Designing a helical minibinder for ribosomal protein bL21

How can a small helical protein cover exposed hydrophobic side chains on β-strands while also satisfying the charges and backbone groups around them? That is the problem posed by this site on large ribosomal subunit protein bL21 from Protochlamydia amoebophila.

Target sequence: MYAIIKTGGKQYRVQEGDIIDVELLNTDPGAQVEFGEVLFAFDGAKTQIGKPGIPNFLVYGEVVGTVKGEKVTSLKYKPSHNQCRKWGHRQHYTRVKITGIGSKRKGKEGNHGS

Starting binder, 73 residues: SREEWIDRAMDLILEIYQTLDAAGGRYSSRVRRRVYSILDDLRRLLRNGDFSRRSARAYLNAVRRFERFLREN

In silico complex, binder last:
Amino acid sequence: MYAIIKTGGKQYRVQEGDIIDVELLNTDPGAQVEFGEVLFAFDGAKTQIGKPGIPNFLVYGEVVGTVKGEKVTSLKYKPSHNQCRKWGHRQHYTRVKITGIGSKRKGKEGNHGS
Amino acid sequence: SREEWIDRAMDLILEIYQTLDAAGGRYSSRVRRRVYSILDDLRRLLRNGDFSRRSARAYLNAVRRFERFLREN
């Protein structure tokens, strides 16, 4: 099962079991996440094309953790209480394992499930 | 193999969606219809699933059409 999702302004090609790095989601490791903007899906027989998104279609993932992008070398001590937040930018991403691709699951998960 | 073929098609589809998103509202509806036509051909190619010379030719045609689209837009 293949899909193309859009999250954080970027597009990702995914299959169940893939690990992707997306824009930071402020979620804990082990948390379940849903990507609702699915642009394209292919299950080996059927295809669906979103314009731009496929209605009632989700990609499910489990947060693995937070990962850091390229580090900036200008890390410095800032003694002023008025700190410049633009010094030393760090790109943080949420690493997500894709656990499922398909229609929205009706009912719900009242409990934490896999 | 079928899996390699599917991977190539999915990569092209990803590139097409990346192009559409980067363009934002810059493309007119006529221009977007050209791109969705290419996507529809790739969708049919994936559904028919035969990795014959016919399927390879159809994939290459989609590539050429998308490259032409990029040159013109």

All structures and binding effects here are model predictions, and experiments might show otherwise. Helices 1 and 2 of the binder face the target. Mutations always refer to the binder, and each trial is compared with the reference, the best design so far.

1. What does R2Y + D11Y do to the starting design?

Prediction: The modelled interaction gets weaker. In helix 1, binder R2 originally hydrogen-bonds to the backbone of target G44, and binder D11 forms a salt bridge with target R13. Tyrosines remove both charges, which may explain the loss, but the mutant cannot be placed reliably, so its contacts are unknown. The reference stays.

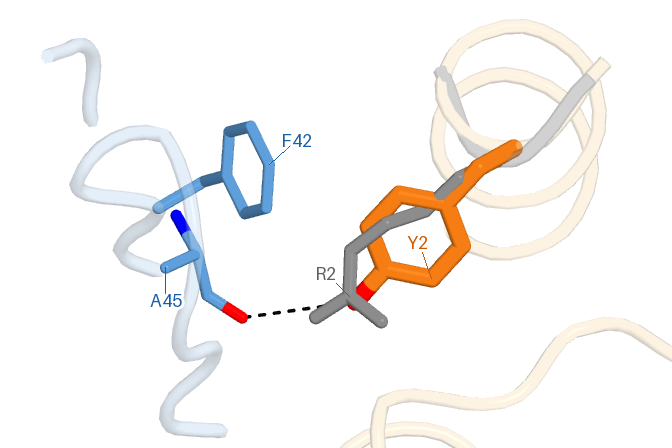
R2Y near target F42 and A45, with the old binder laid onto the new pose, the old side chain gray, the new one orange and target residues blue. Here and below, any dashes link polar atoms that lie close in one sampled model; the text counts only contacts that most of the models share.

2. How does L12F + Y17L + L60E fare?

Prediction: It is strongly disfavored by the calculation and is dropped. In the reference, binder Y17 on helix 1 rests against target L39 and hydrogen-bonds to the backbone of target L39 and G50. Binder L12 and L60 make no consistent target contact, so replacing them might disturb the binder's own fold. With the new pose uncertain, the cause remains open.

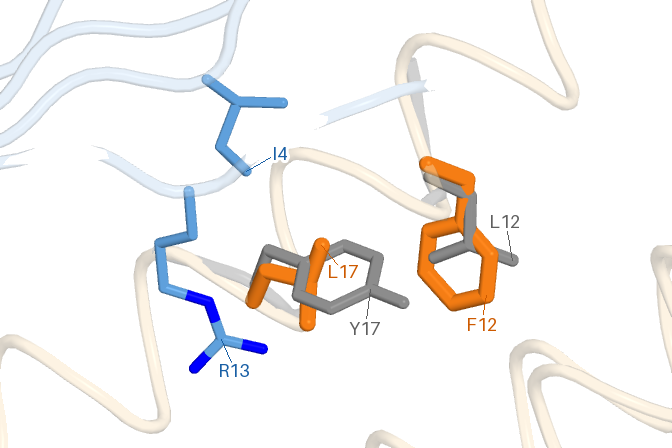
Y17L and L12F with target I4 and R13, the old binder overlaid on the new pose.

3. What follows from L14D + Y17F?

Prediction: The pair is predicted to weaken binding greatly, and the reference stands. Binder L14 normally lies against target I4, Q11 and Y12, where a carboxylate would probably be costly to bury. Phenylalanine also removes the hydroxyl of binder Y17. No dependable pose emerges, and either change could contribute.

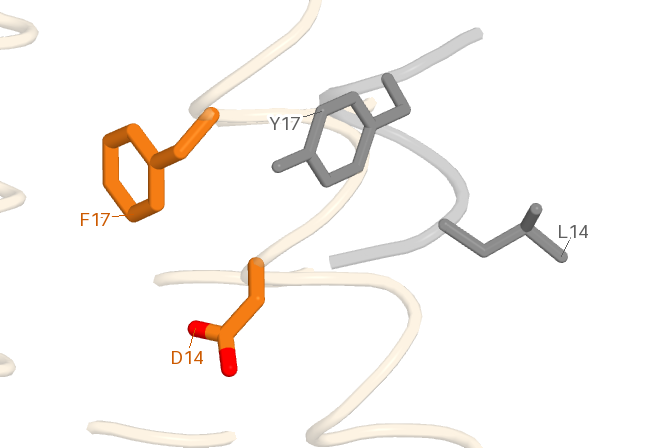
Y17F and L14D, with the old binder superimposed on the new pose.

4. What is the effect of Y17L + Y59F?

Prediction: The modelled interaction gets stronger, and this becomes the reference. Binder L17 gives up tyrosine's backbone hydrogen bonds and touches target I4, while binder R43 gains contact with target F40. Binder position 59, in helix 3, has no regular target partner before or after. Hydrophobic packing may compensate for the lost bonds, though neither mutation is isolated. Y17L alone now looks unlikely to explain trial 2.

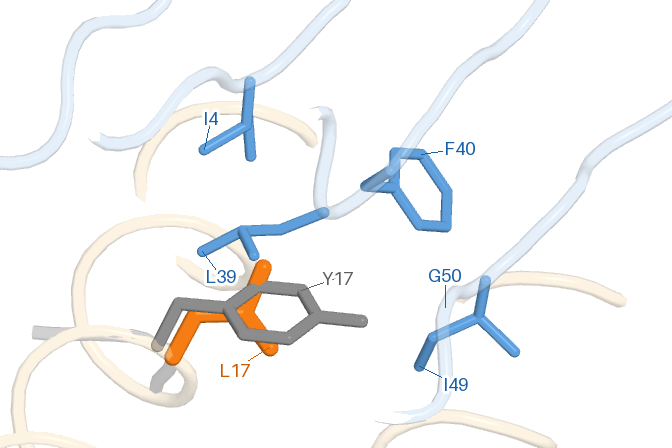
Y17L among target I4, L39, F40, I49 and G50.

5. What happens with R47D alone?

Prediction: It is predicted to strengthen binding and is kept. The arginine, in helix 2, only grazes target F42, A45 and T47. Aspartate settles against target T47 and hydrogen-bonds to both its backbone and its side chain. A hydrogen-bond acceptor apparently suits this strand better than arginine's donor groups.

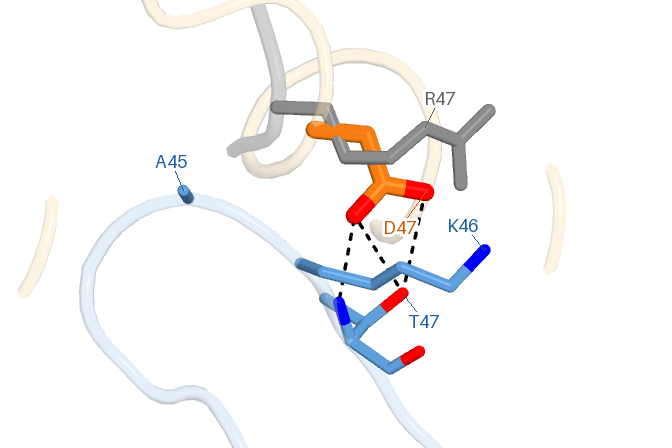
R47D beside target A45, K46 and T47.

6. How does R43A + D47E + N61R compare?

Prediction: It is slightly favored by the calculation, and all three mutations carry forward. Binder E47 retains the hydrogen bonds to target T47 and, being longer, also reaches target K46. Binder A43 loses arginine's hydrogen bond to target T47 yet still touches target F40, T47 and I49, suggesting that a small side chain suffices. Binder position 61 stays out of the interface, while binder D21 gains packing against target K6. The small gain cannot be assigned to one mutation.

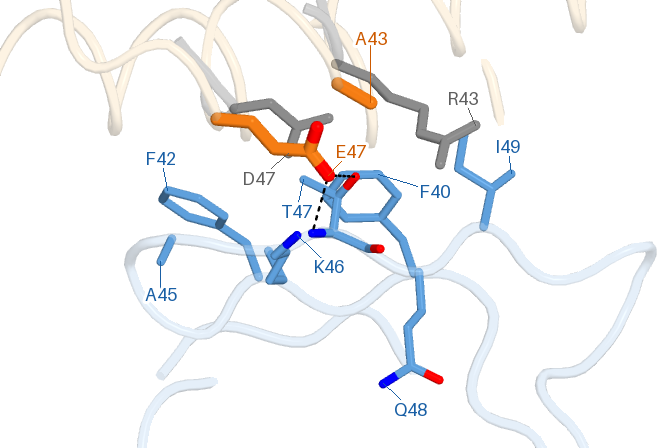
D47E and R43A with target F40, F42, K46, T47 and I49.

7. What does V31L + L39I + L45I change?

Prediction: The modelled interaction is essentially unchanged, so the reference remains. Of these helix 2 positions, only 39 engages the target: leucine skims target I49, whereas isoleucine sits against target F40 and I49. Elsewhere, binder L14 and Q18 gain contacts, but binder D21 loses its packing on target K6 and its hydrogen bond to target Q11. The gains and losses may cancel.

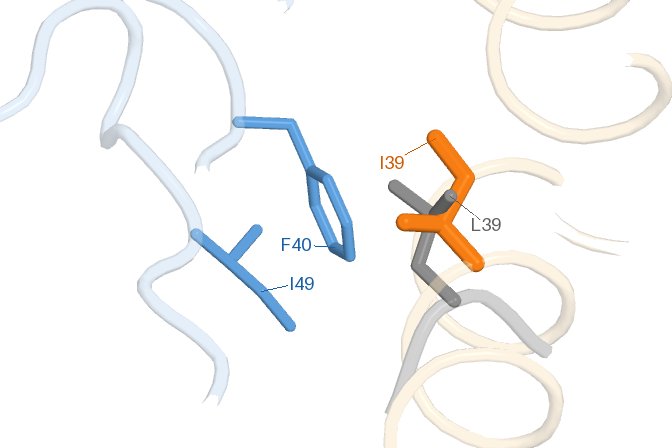
L39I next to target F40 and I49.

8. What results from L46A alone?

Prediction: The modelled interaction gets much weaker, so leucine stays. Binder L46, in helix 2, spans target F40, F42 and T47, while alanine reaches only F42. Shortening the side chain probably leaves this aromatic patch poorly covered. Because the mutation comes alone, it points directly to the importance of this position.

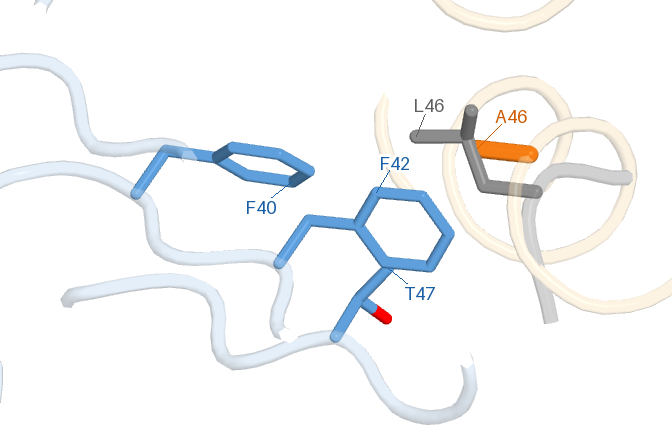
L46A facing target F40, F42 and T47.

9. Where does E3R + L17Y + L45I lead?

Prediction: The combination is favored by the calculation and becomes the reference. Binder L17 touches target I4 and L39; the restored tyrosine lies against target L39 and F40 and recovers the backbone hydrogen bonds to target L39 and G50. Binder D40 also gains a salt bridge with target K51. Binder positions 3 and 45 have no lasting target contact. Tyrosine is a plausible contributor, but the reverse swap belongs to a favored pair in trial 4, so accompanying mutations may matter.

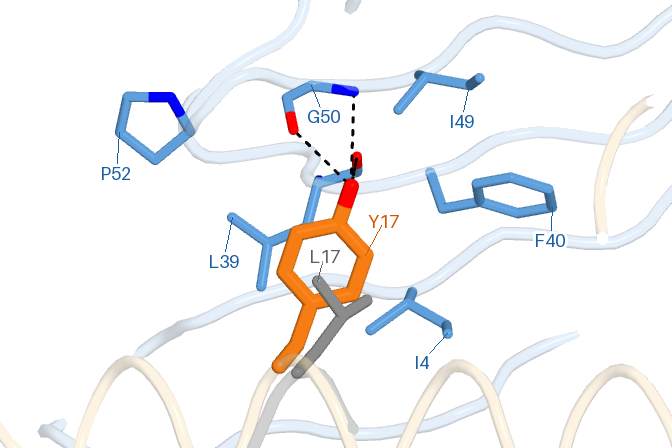
L17Y among target I4, L39, F40, I49, G50 and P52.

10. How does the design respond to Y17F + L46T + E47S?

Prediction: These mutations are predicted to weaken binding sharply and are discarded. Binder F17 lacks tyrosine's hydrogen bonds and loses contact with target F40. Binder T46 touches only target F42, as alanine does in trial 8. Binder S47 trades glutamate's contacts with target K46 and T47 for a hydrogen bond to the backbone of target A45. Lost packing at binder position 46 probably contributes, though all three changes may hurt.

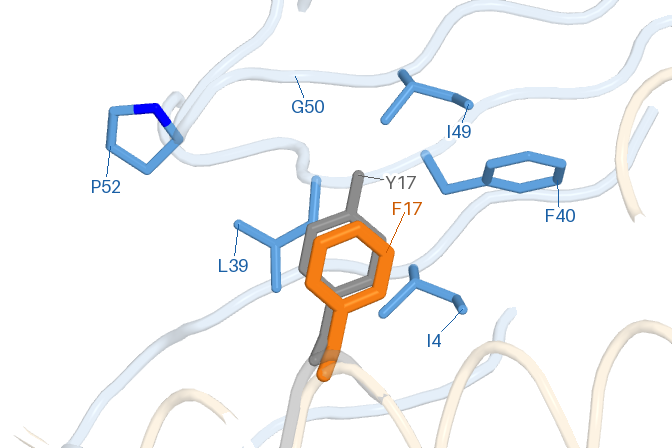
Y17F with target L39, F40, G50 and their neighbors.

11. What about Y17F + Y36Q?

Prediction: The calculation disfavors the pair, leaving the reference in place. Binder F17 still contacts target L39 and F40 but has no hydroxyl to bond to the backbone. In helix 2, binder Q36 loses tyrosine's contact with target K51, and the salt bridge from binder D40 to that lysine disappears. Both tyrosines may be useful, but their effects are not separated here.

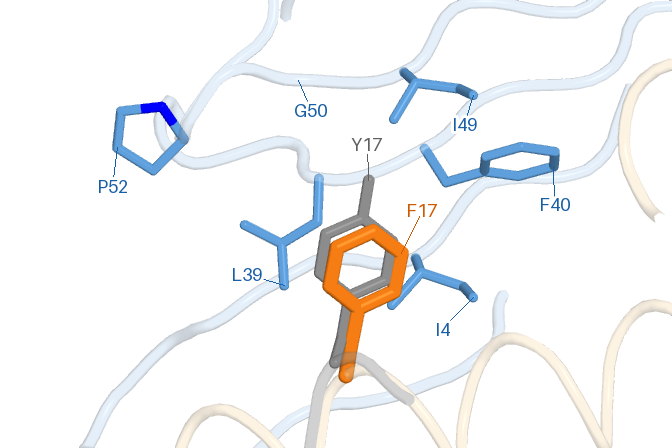
Y17F surrounded by target I4, L39, F40, I49, G50 and P52.

12. What comes of D7W + M10E + D21Y?

Prediction: The modelled interaction weakens, and none of these helix 1 mutations is kept. Binder W7 loses aspartate's salt bridge to target R13. Binder M10 fits among target Y2, I4, R13 and F40, whereas glutamate packs only against Y2, with a backbone hydrogen bond to R13. Binder Y21 touches target K6 and L39 but forfeits the salt bridge to K6 and the hydrogen bond to target Q11. Lost charge pairing and poorer hydrophobic cover are both plausible causes.

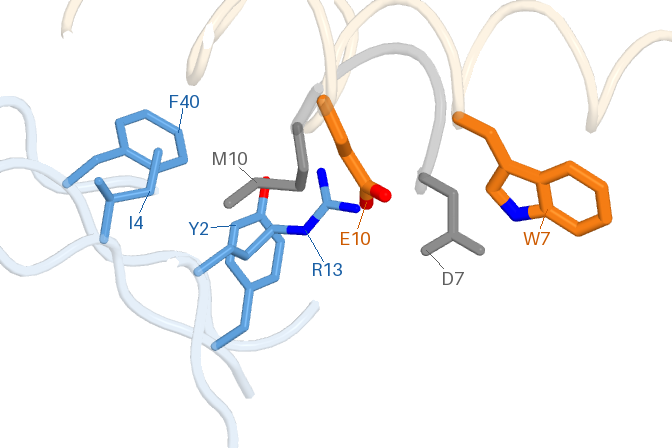
M10E and D7W with target Y2, I4, R13 and F40.

13. What difference does Q18H + Y36W make?

Prediction: It is predicted to weaken binding, so the reference holds. Binder H18 replaces glutamine's packing against target Q11 with a hydrogen bond, and binder W36 touches target K51 as tyrosine does. These local contacts hardly explain the result. The cost may lie elsewhere: binder R2 and D21 lose hydrogen bonds to target G44 and Q11, respectively, and binder D40 loses its salt bridge.

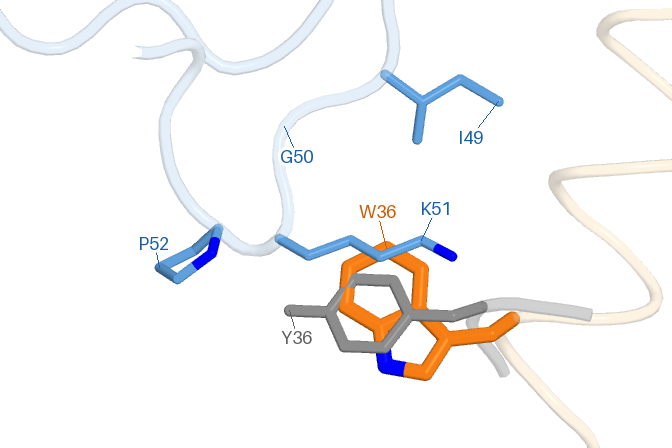
Y36W beside target I49, G50, K51 and P52.

14. How does L39I + D40E turn out?

Prediction: The modelled interaction gets stronger, and both mutations are kept. Binder I39 turns a glancing contact with target I49 into packing against target F40 and I49. Binder E40 preserves the salt bridge to target K51 and also touches target I49, presumably helped by its extra methylene. The set containing L39I in trial 7 brings no net gain, so the benefit may depend on glutamate or on the changed surroundings.

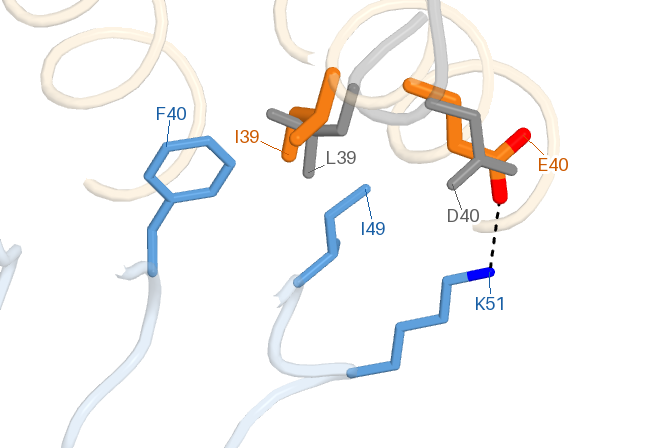
D40E and L39I with target F40, I49 and K51.

The design from trial 14 is the best overall and is predicted to bind much more strongly than the start. It carries E3R + L39I + D40E + R43A + L45I + R47E + Y59F + N61R.

Final binder: SRREWIDRAMDLILEIYQTLDAAGGRYSSRVRRRVYSIIEDLARILENGDFSRRSARAFLRAVRRFERFLREN

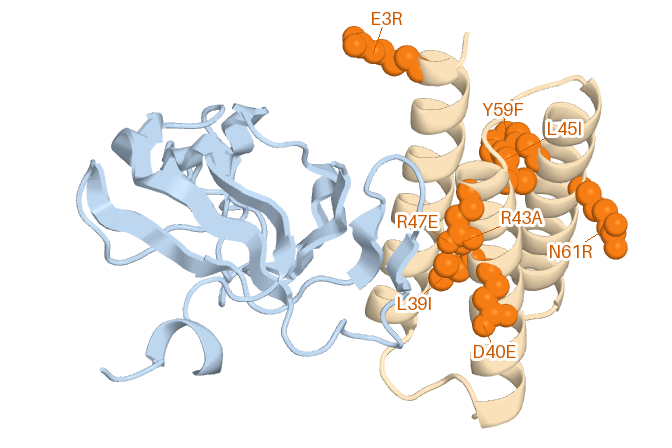
The final complex, with the target pale blue, the binder pale orange and side chains that differ from the start as orange spheres.

What does this target want from a binder? The predictions favor a hydrophobic center: binder I6, M10, I13 and L14 over target Y2, I4, F40 and F42, and binder I39, a small A43 and a full-sized L46 over target F40, F42, T47 and I49. At binder position 17, tyrosine combines packing with backbone hydrogen bonds and leucine is a workable alternative, while phenylalanine appears only in disfavored combinations.

Around that center, the predictions favor acidic side chains: binder D7 and D11 at target R13, binder D21 at target K6, binder E40 alongside Y36 at target K51, and binder aspartate or glutamate 47 at target T47. They argue against shrinking binder L46 and, less certainly because those mutations come in groups, against putting charges at binder positions 10 and 14 or replacing the salt-bridging acids with aromatic rings.